# Reshaping a minibinder's interface with a SHOCT domain-containing protein

The target, a SHOCT domain-containing protein from Thermoanaerobacterium: MEPLYVLNGTDGQLELYEDKVVIKRNGLRARMTQGLLAHDKEFFIKQISGIQYRPAGKIAKGYIQIIVQGSKENNRNAVIFTNKSNEVALKIKEQLEAMLANNATENTTSAADEIKKFKELLDEGIITEEEFNQKKKQLLGL

The starting minibinder, 67 residues long: SEEEEQAKAERIVYKVAKKIVKSVKKKYPNDSEDELLEDAMFKLEISPVDGLVSEKVALRIVKKLLQ

Backbone model:
């Protein structure tokens, strides 16, 4: 499996795949923290709630940070990069934002599609109106 | 002198690192010292004081503040 993009950072790599992000750590800081943070971390796109992004200047470094809903480790899910990587970092940022936007759209469409499927079951007499209304409320978060 | 410039740089980094360590301890009160070390080192690397001292010196400063 080949990544769509690879960001080579100052203390690790970010690899973007169609369905996940992989963060690899292989720098001095990772070696000094007893290896707990040296392992590859995988974040499936469905797990990601957002990103934080800052492009690098000539001196000030940039970063991409993966935000996972409910995670206490969000500061540790970032890759820092220099301005040599600005082009690929921007591509990763834009692609991730598009993937996250599609994720939200698909979830909304999926709920509507499920309601339509249950409505068909009601019309066919397979389920009762009470069962349909219960499922509809569940799918709409009511 | 070089010694005076290094001492000035270390004092500046110490002040910023102290604020960072206080902040990460408040945000993550149950994290281990090693976890807090990574958080603080990340914040230092993206801060305005990045590069004033070597990474080894910055690491020593943060470890001392975490003790």
């Amino acid at each position: 499996m080949e990544p769509l993009y690879v960001l080579n950072g100052t203390d690790g790599q970010l690899e973007l795949y169609e369905d996940k992000v992989v963060i690899k750590r292989n720098g001095l800081r990772a070696r000094m923290t007893q290896g707990l943070l040296a392992h590859d971390k995988e974040f499936f796109i469905k797990q990601i709630s957002g990103i934080q992004y800052r492009p690098a200047g000539k001196i000030a470094k940039g970063y991409i940070q993966i935000i996972v809903q409910g995670s206490k480790e969000n500061n540790r899910n970032a890759v820092i990069f220099t301005n040599k990587s600005n082009e690929v970092a921007l591509k990763i940022k834009e692609q991730l934002e598009a993937m996250l936007a599609n994720n939200a759209t698909e979830n909304t469409t999926s709920a509507a599609d499920e309601i339509k499927k249950f409505k068909e079951l009601l019309d066919e007499g397979i389920i009762t109106e009470e069962e349909f209304n219960q499922k509809k409320k569940q799918l709409l978060g009511l | 002198s070089e010694e005076e410039e290094q001492a000035k740089a270390e004092r500046i980094v110490y002040k910023v690192a102290k604020k960072i360590v206080k902040s990460v301890k408040k945000k993550y009160p149950n994290d281990s010292e090693d976890e807090l070390l990574e958080d603080a080192m990340f914040k230092l690397e993206i801060s305005p004081v990045d590069g004033l001292v070597s990474e080894k010196v910055a690491l020593r400063i943060v470890k001392k503040l975490l003790q």

The site on the target includes strand residues R54, Y63, A78 and I80, a helical stretch around R29 and M32, and loops bearing K61, K72, N75 and R76. The binder meets it mainly with helix 2, plus the adjoining loops and helix 3. All structures and changes in binding here come from computation, and none was checked by measurement.

Every replacement is in the binder. Each mutant is compared with the parent sequence, meaning the best design up to that point.

## Helix 2 and the target's strands

What happens with I46->N in helix 2 and L59->M in helix 3? The mutant underperforms badly in silico. In the parent, I46 rests against the target's Y63 and I80 and hydrogen-bonds to R54 through its backbone, while L59 touches the target's M32. The mutant cannot be placed reliably. Polar asparagine seems a poorer match for its surroundings than methionine, but the two effects cannot be separated.

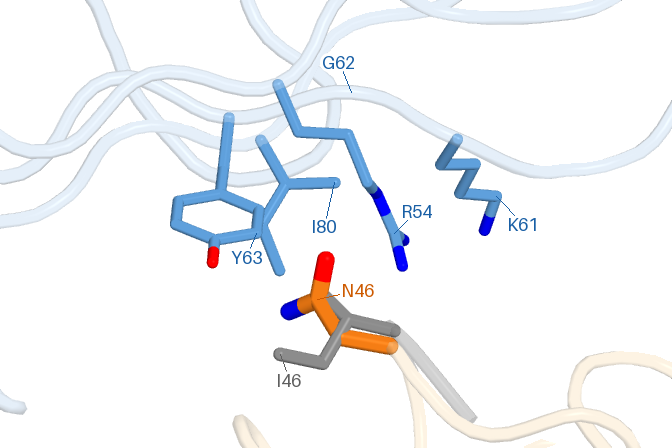
I46->N laid onto the parent's pose near target R54, Y63 and I80, with the old side chain gray, the new one orange and target residues blue. Here and below, any dashes link polar atoms that lie close in one sampled model; a bond that most other predictions lack is treated as absent in the text.

How do F42->Y and E45->T, both in helix 2, fare? Predicted binding is greatly reduced. F42 sits on the target's Y63, A78 and I80. E45 forms salt bridges with the target's R29 and K61, hydrogen-bonds to T10 and lies against I80. The new pose is uncertain, though threonine is short and uncharged, and tyrosine adds a hydroxyl that needs a partner.

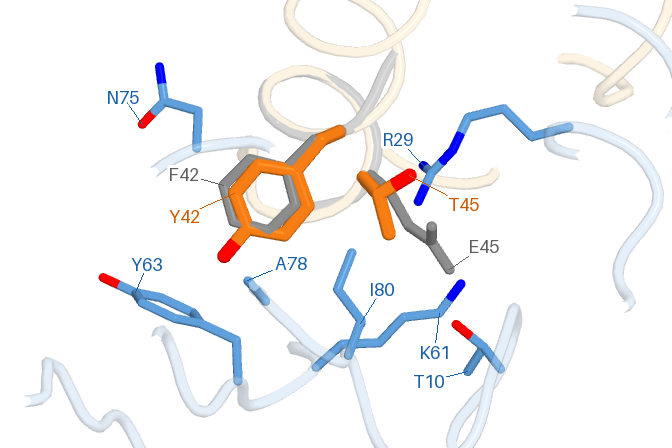
F42->Y and E45->T laid onto the parent's pose, with target R29, K61, Y63 and I80.

And E35->M with E45->K, along the same helix? This is expected to be a much weaker binder. E35 normally leans on the target's R76, and E45 pairs with its R29 and K61. No dependable pose emerges, but a lysine facing those positive side chains would probably be repelled.

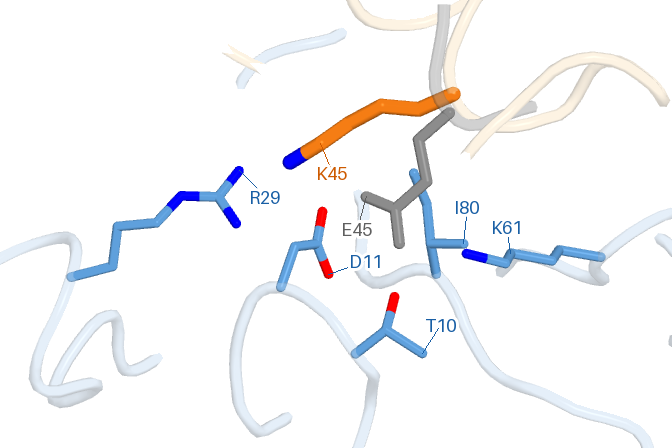
E45->K beside target T10, R29 and K61.

What about F42->L with E45->D? Predicted binding is reduced, and the docking is unclear. Leucine keeps F42's hydrophobic character without its flat ring, and aspartate keeps E45's charge on a shorter arm. Shape over the target's I80, or reach toward its R29 and K61, may therefore matter.

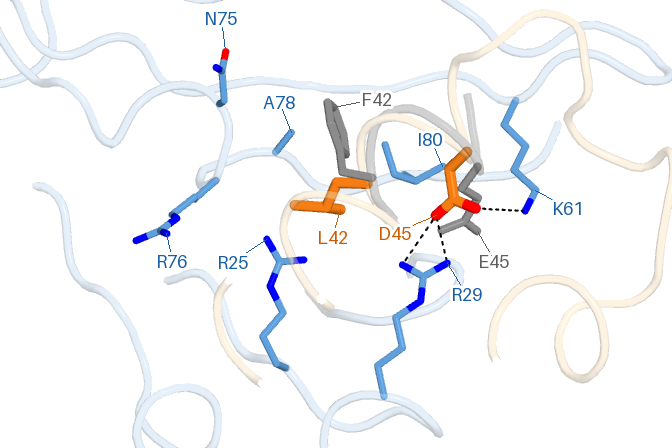
F42->L and E45->D among target R29, K61, A78 and I80.

## Helix 2 and the neighboring loops

What do E38->W and D39->K do in the middle of helix 2? Predicted binding is essentially unchanged, so neither is kept. E38 touches the target's L37 and R76, whereas tryptophan spreads across R25, R29, A30, N75 and R76 and hydrogen-bonds to the N75 backbone. Lysine trades D39's salt bridge with R76 for contact with N75, and the binder's E35 loses touch with R76. The gains and losses may simply cancel.

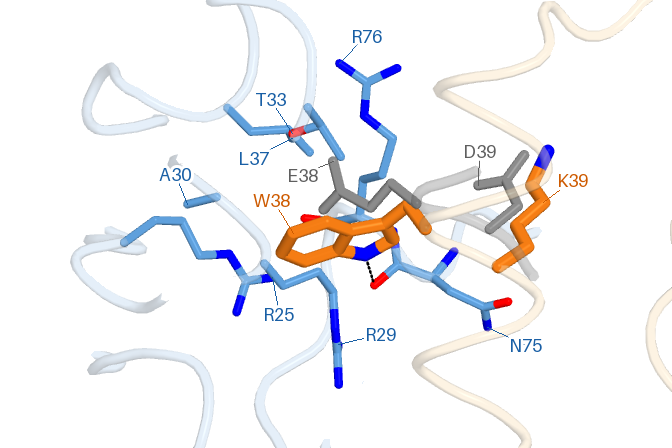
E38->W and D39->K with target R25, R29, N75 and R76.

How does helix 2 take D39->Q together with I46->E? The mutant falls far short of the parent in silico, and its position on the target is unresolved. Glutamine gives up the charge that pairs with the target's R76, and glutamate brings a charge to its Y63 and I80. As with asparagine earlier, a polar residue 46 is a plausible culprit.

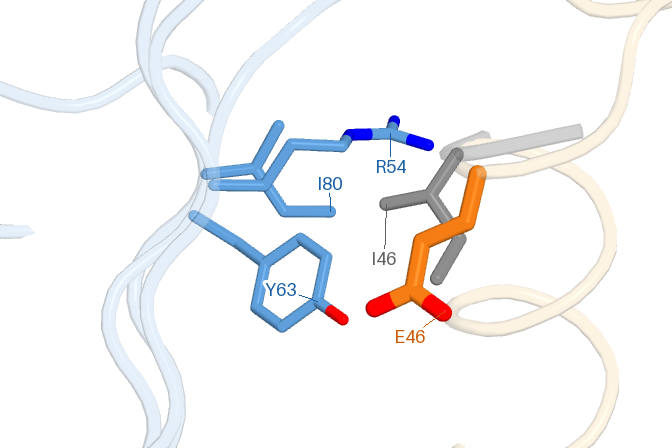
I46->E laid onto the parent's pose near target R54, Y63 and I80.

What follows from D31->G, in the loop before helix 2, plus F42->L? Predicted binding drops sharply. Glycine cannot make D31's salt bridge to the target's R76, and it may loosen the loop. Leucine again removes the ring that covers the target's Y63, A78 and I80. With no trustworthy pose, these explanations remain tentative.

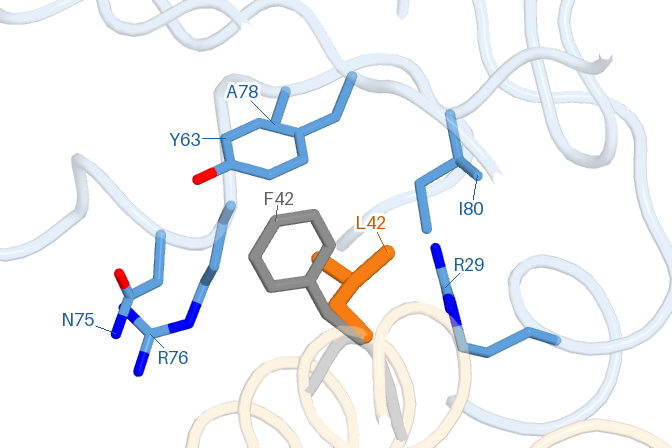
F42->L laid onto the parent's pose near target Y63, A78 and I80.

Does F42->I, combined with E55->L in helix 3, change things? The mutant is expected to be a weaker binder, with an uncertain pose. E55 lies against the target's L28, a reasonable neighbor for leucine. Isoleucine branches close to the backbone and may cover the target's strands less well than phenylalanine, making it the likelier problem.

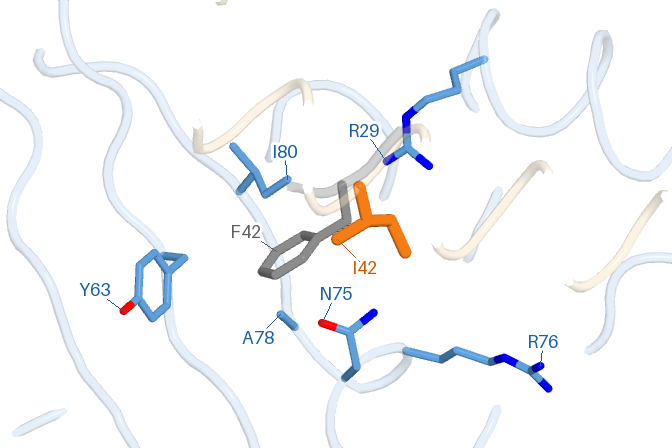
F42->I near target Y63, A78 and I80.

What if helix 2 carries E35->R and F42->Y? It underperforms in silico, and the model settles on no clear arrangement. Arginine puts a positive charge where E35 meets the target's R76. Tyrosine retains the ring over the target's Y63 and I80, though its hydroxyl may fit poorly there. Either could be responsible.

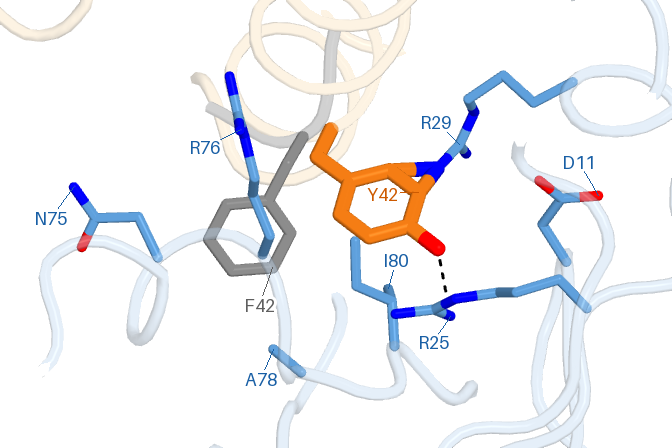
F42->Y with target R76, A78 and I80.

How about M41->F in helix 2 and D50->R in the following loop? Predicted binding is reduced. In the parent, M41 lies along the target's R29 and D50 forms a salt bridge with its K61. The mutant's contacts cannot be read reliably, but phenylalanine is stiffer than methionine, and arginine reverses the charge facing K61.

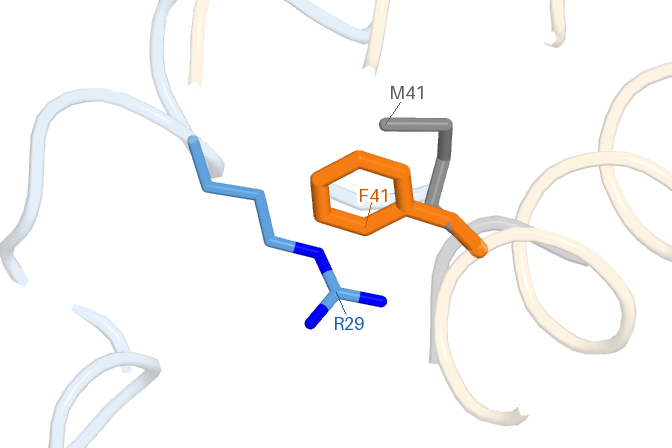
M41->F beside target R29.

## The flanks, from the first loop to helix 3

What comes of Y28->N in the first loop and D39->S in helix 2? The mutant outperforms the parent in silico and becomes the new parent sequence. Y28 rests on the target's K72, while asparagine finds no lasting partner. Serine drops D39's salt bridge with the target's R76 and only grazes N75. These contacts do not explain the gain.

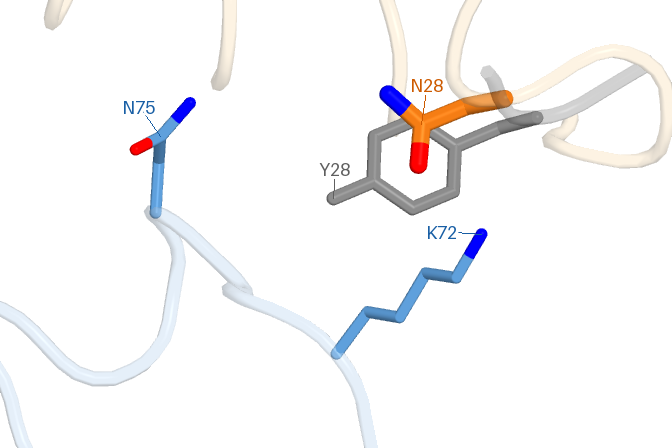
Y28->N near target K72 and N75.

What is the effect of E35->R in helix 2 with E55->R in helix 3? This is expected to be a weaker binder. In the current parent, E35 and E55 form salt bridges with the target's R76 and R29, respectively. Each new arginine instead sits near a positive charge. The binder shifts, with M41 leaving the target's R29 and L59 leaving its M32, consistent with repulsion.

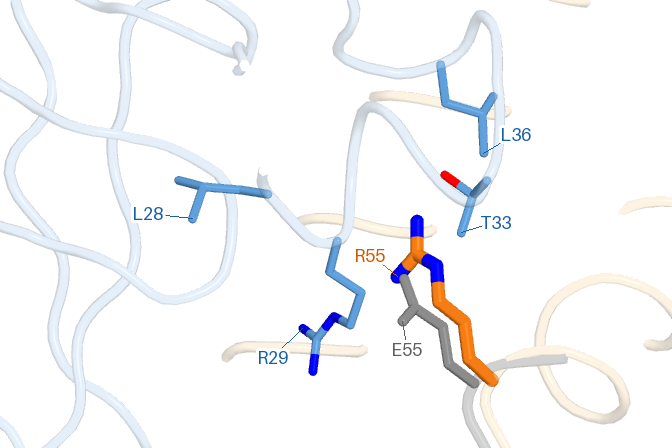
E55->R with target L28, R29 and T33.

And K43->E in helix 2 alongside E55->L? Predicted binding is improved, and both replacements are carried forward. K43 only brushes the target's N75, but glutamate hydrogen-bonds to it, as the binder's S39 now does too. Leucine gives up E55's salt bridge with the target's R29, escapes the nearby negative D11, and nestles against L28, R29 and M32. Either replacement could supply the gain, which also suggests that F42->I was the trouble in the earlier E55->L mutant.

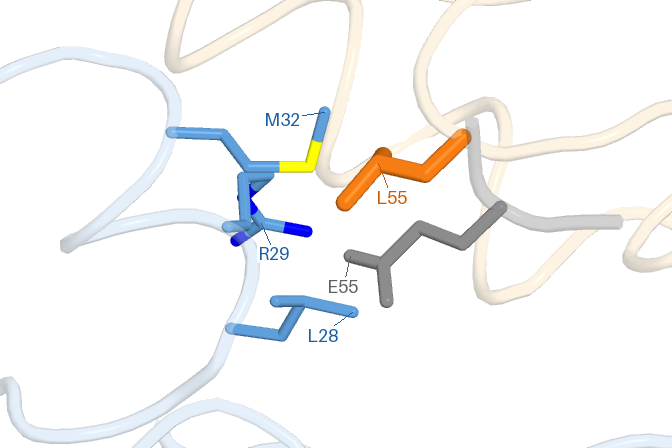
E55->L against target L28, R29 and M32.

What do D31->S and E35->P do around the start of helix 2? The mutant underperforms by a wide margin in silico. Serine loses D31's salt bridge with the target's R76. Proline touches the target's L37, but E35's contact and backbone hydrogen bond with R76 disappear. The binder's S39 also loses its backbone bond to N75, and E38 its salt bridge with R25. The grip on the loop holding N75 and R76 appears to weaken.

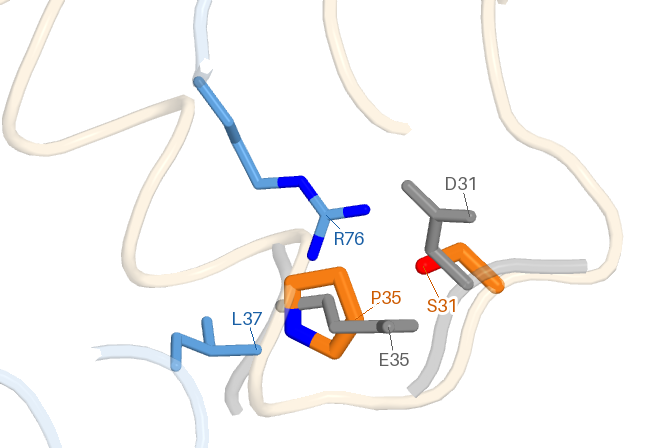
D31->S and E35->P near target L37 and R76, with the parent laid onto the new pose.

How do two loop replacements, D31->F and D50->E, compare? Predicted binding is much reduced. Glutamate preserves D50's salt bridge with the target's K61, while phenylalanine touches R76 without D31's charge pairing. The binder's E38 picks up a salt bridge with R76 but leaves R25 and L37. Losing D31 seems the likelier cause, since the glycine and serine mutants also fare poorly.

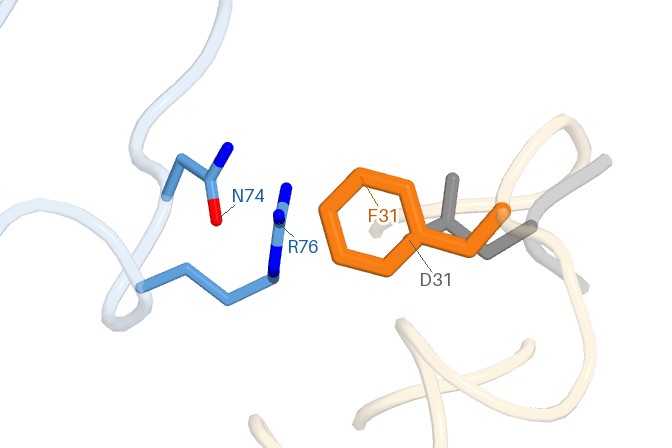
D31->F beside target N74 and R76.

## Helix 2 and the helices on either side

What happens when S39->D restores the starting aspartate and E45->W joins it? The result is expected to be a far weaker binder, and its pose is in doubt. S39 hydrogen-bonds to the target's N75 and R76, though aspartate is compatible with a well-defined pose in the starting design. Suspicion therefore falls on tryptophan, which is bulky and cannot form E45's salt bridges with the target's R29 and K61.

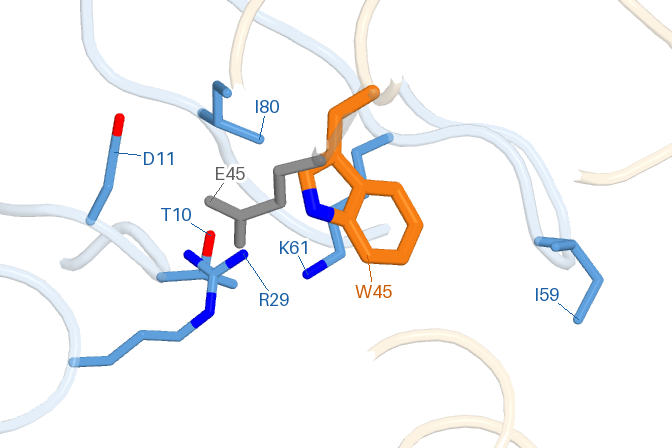
E45->W among target T10, R29, K61 and I80.

What about K27->A in helix 1 and E38->A in helix 2? This mutant outperforms the parent in silico and takes its place. K27 has no persistent target contact, whereas A27 hydrogen-bonds to the target's K72 through its backbone. A38 gives up the salt bridge with the target's R25 and sits against Q34 and R76. The binder's M41 moves from R29 to T33, which L59 also reaches, while E45 settles against R29 and L55 leaves L28. Smaller, helix-friendly side chains may let the surfaces fit better, though neither alanine is tested alone.

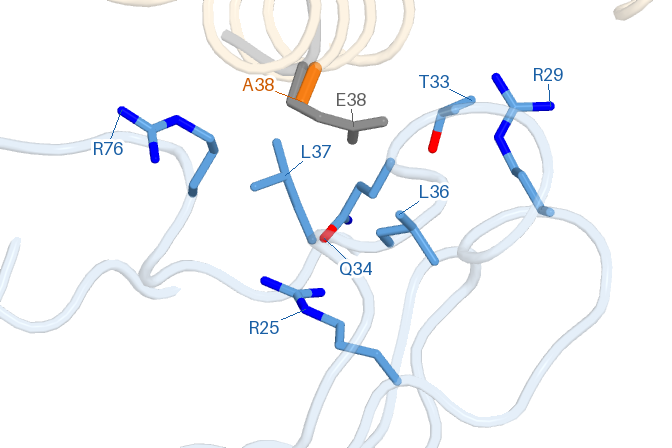
E38->A with target R25, Q34, L37 and R76.

Where do S39->N and E45->G leave helix 2? Predicted binding falls steeply. Asparagine keeps a hydrogen bond to the target's R76 but loses S39's bonds to N75. Glycine, which also tends to destabilize helices, makes only glancing contact with the target's R29, K61 and I80. The binder's D50 gains a salt bridge with R29, but D31 parts from R76 and N28 from K72. Losing E45's interactions probably contributes, in line with the other mutants at that position.

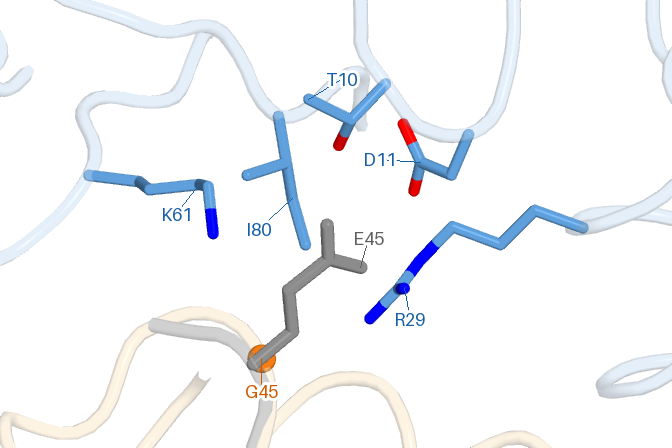
E45->G near target T10, R29, K61 and I80.

How does D50->W in the loop combine with L55->D in helix 3? The mutant underperforms in silico, so the parent stays. Tryptophan leans on the target's R29 and forfeits D50's salt bridge with K61. Aspartate pairs with R29 but loses L55's hydrophobic contact with M32, and the binder's L59 leaves T33. The new interactions apparently do not make up for the old ones.

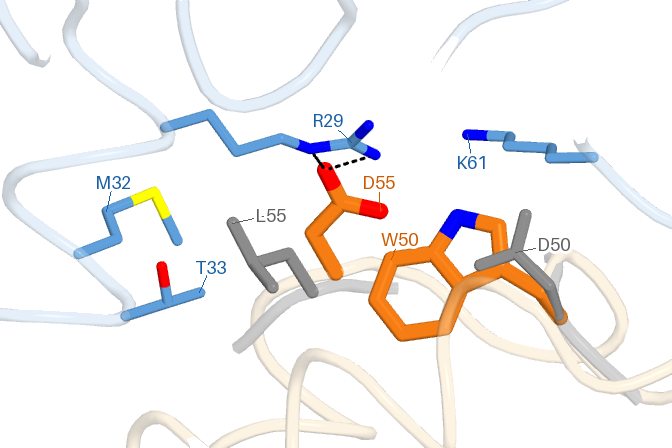
D50->W and L55->D with target R29, M32, T33 and K61.

## The whole interface

The best design overall carries K27->A, Y28->N, E38->A, D39->S, K43->E and E55->L: SEEEEQAKAERIVYKVAKKIVKSVKKANPNDSEDELLASAMFELEISPVDGLVSLKVALRIVKKLLQ

Its predicted binding is greatly improved over the starting design, and its modelled interface is well defined.

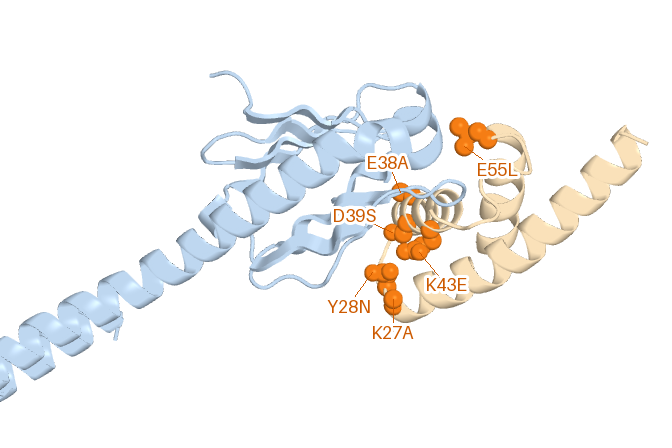
The final complex, with the target pale blue, the binder pale orange and the side chains that differ from the start as orange spheres.

## What this target wants

The predictions favor a hydrophobic center bordered by acidic side chains. On the binder, that means phenylalanine at 42 and isoleucine at 46 over the target's Y63 and I80, with glutamate at 45 reaching R29, K61 and T10. Every mutant altering one of these positions underperforms in silico, although each also carries a second replacement.

Around that center, the models favor the binder's D31 and E35 facing the target's R76, and an acidic residue 50 facing K61. Serine at 39 and glutamate at 43 offer hydrogen bonds to the target's N75. Leucines at 55 and 59 cover its M32, and M41 meets T33. The best design has alanine at 27 and 38 and asparagine at 28, though their individual contributions are unknown.

The predictions argue against positive charges at binder positions 35, 45, 50 and 55, polar side chains at 46, and giving up F42, E45 or D31. Extra bulk or an extra salt bridge is not enough in itself, as the best design sheds some of both.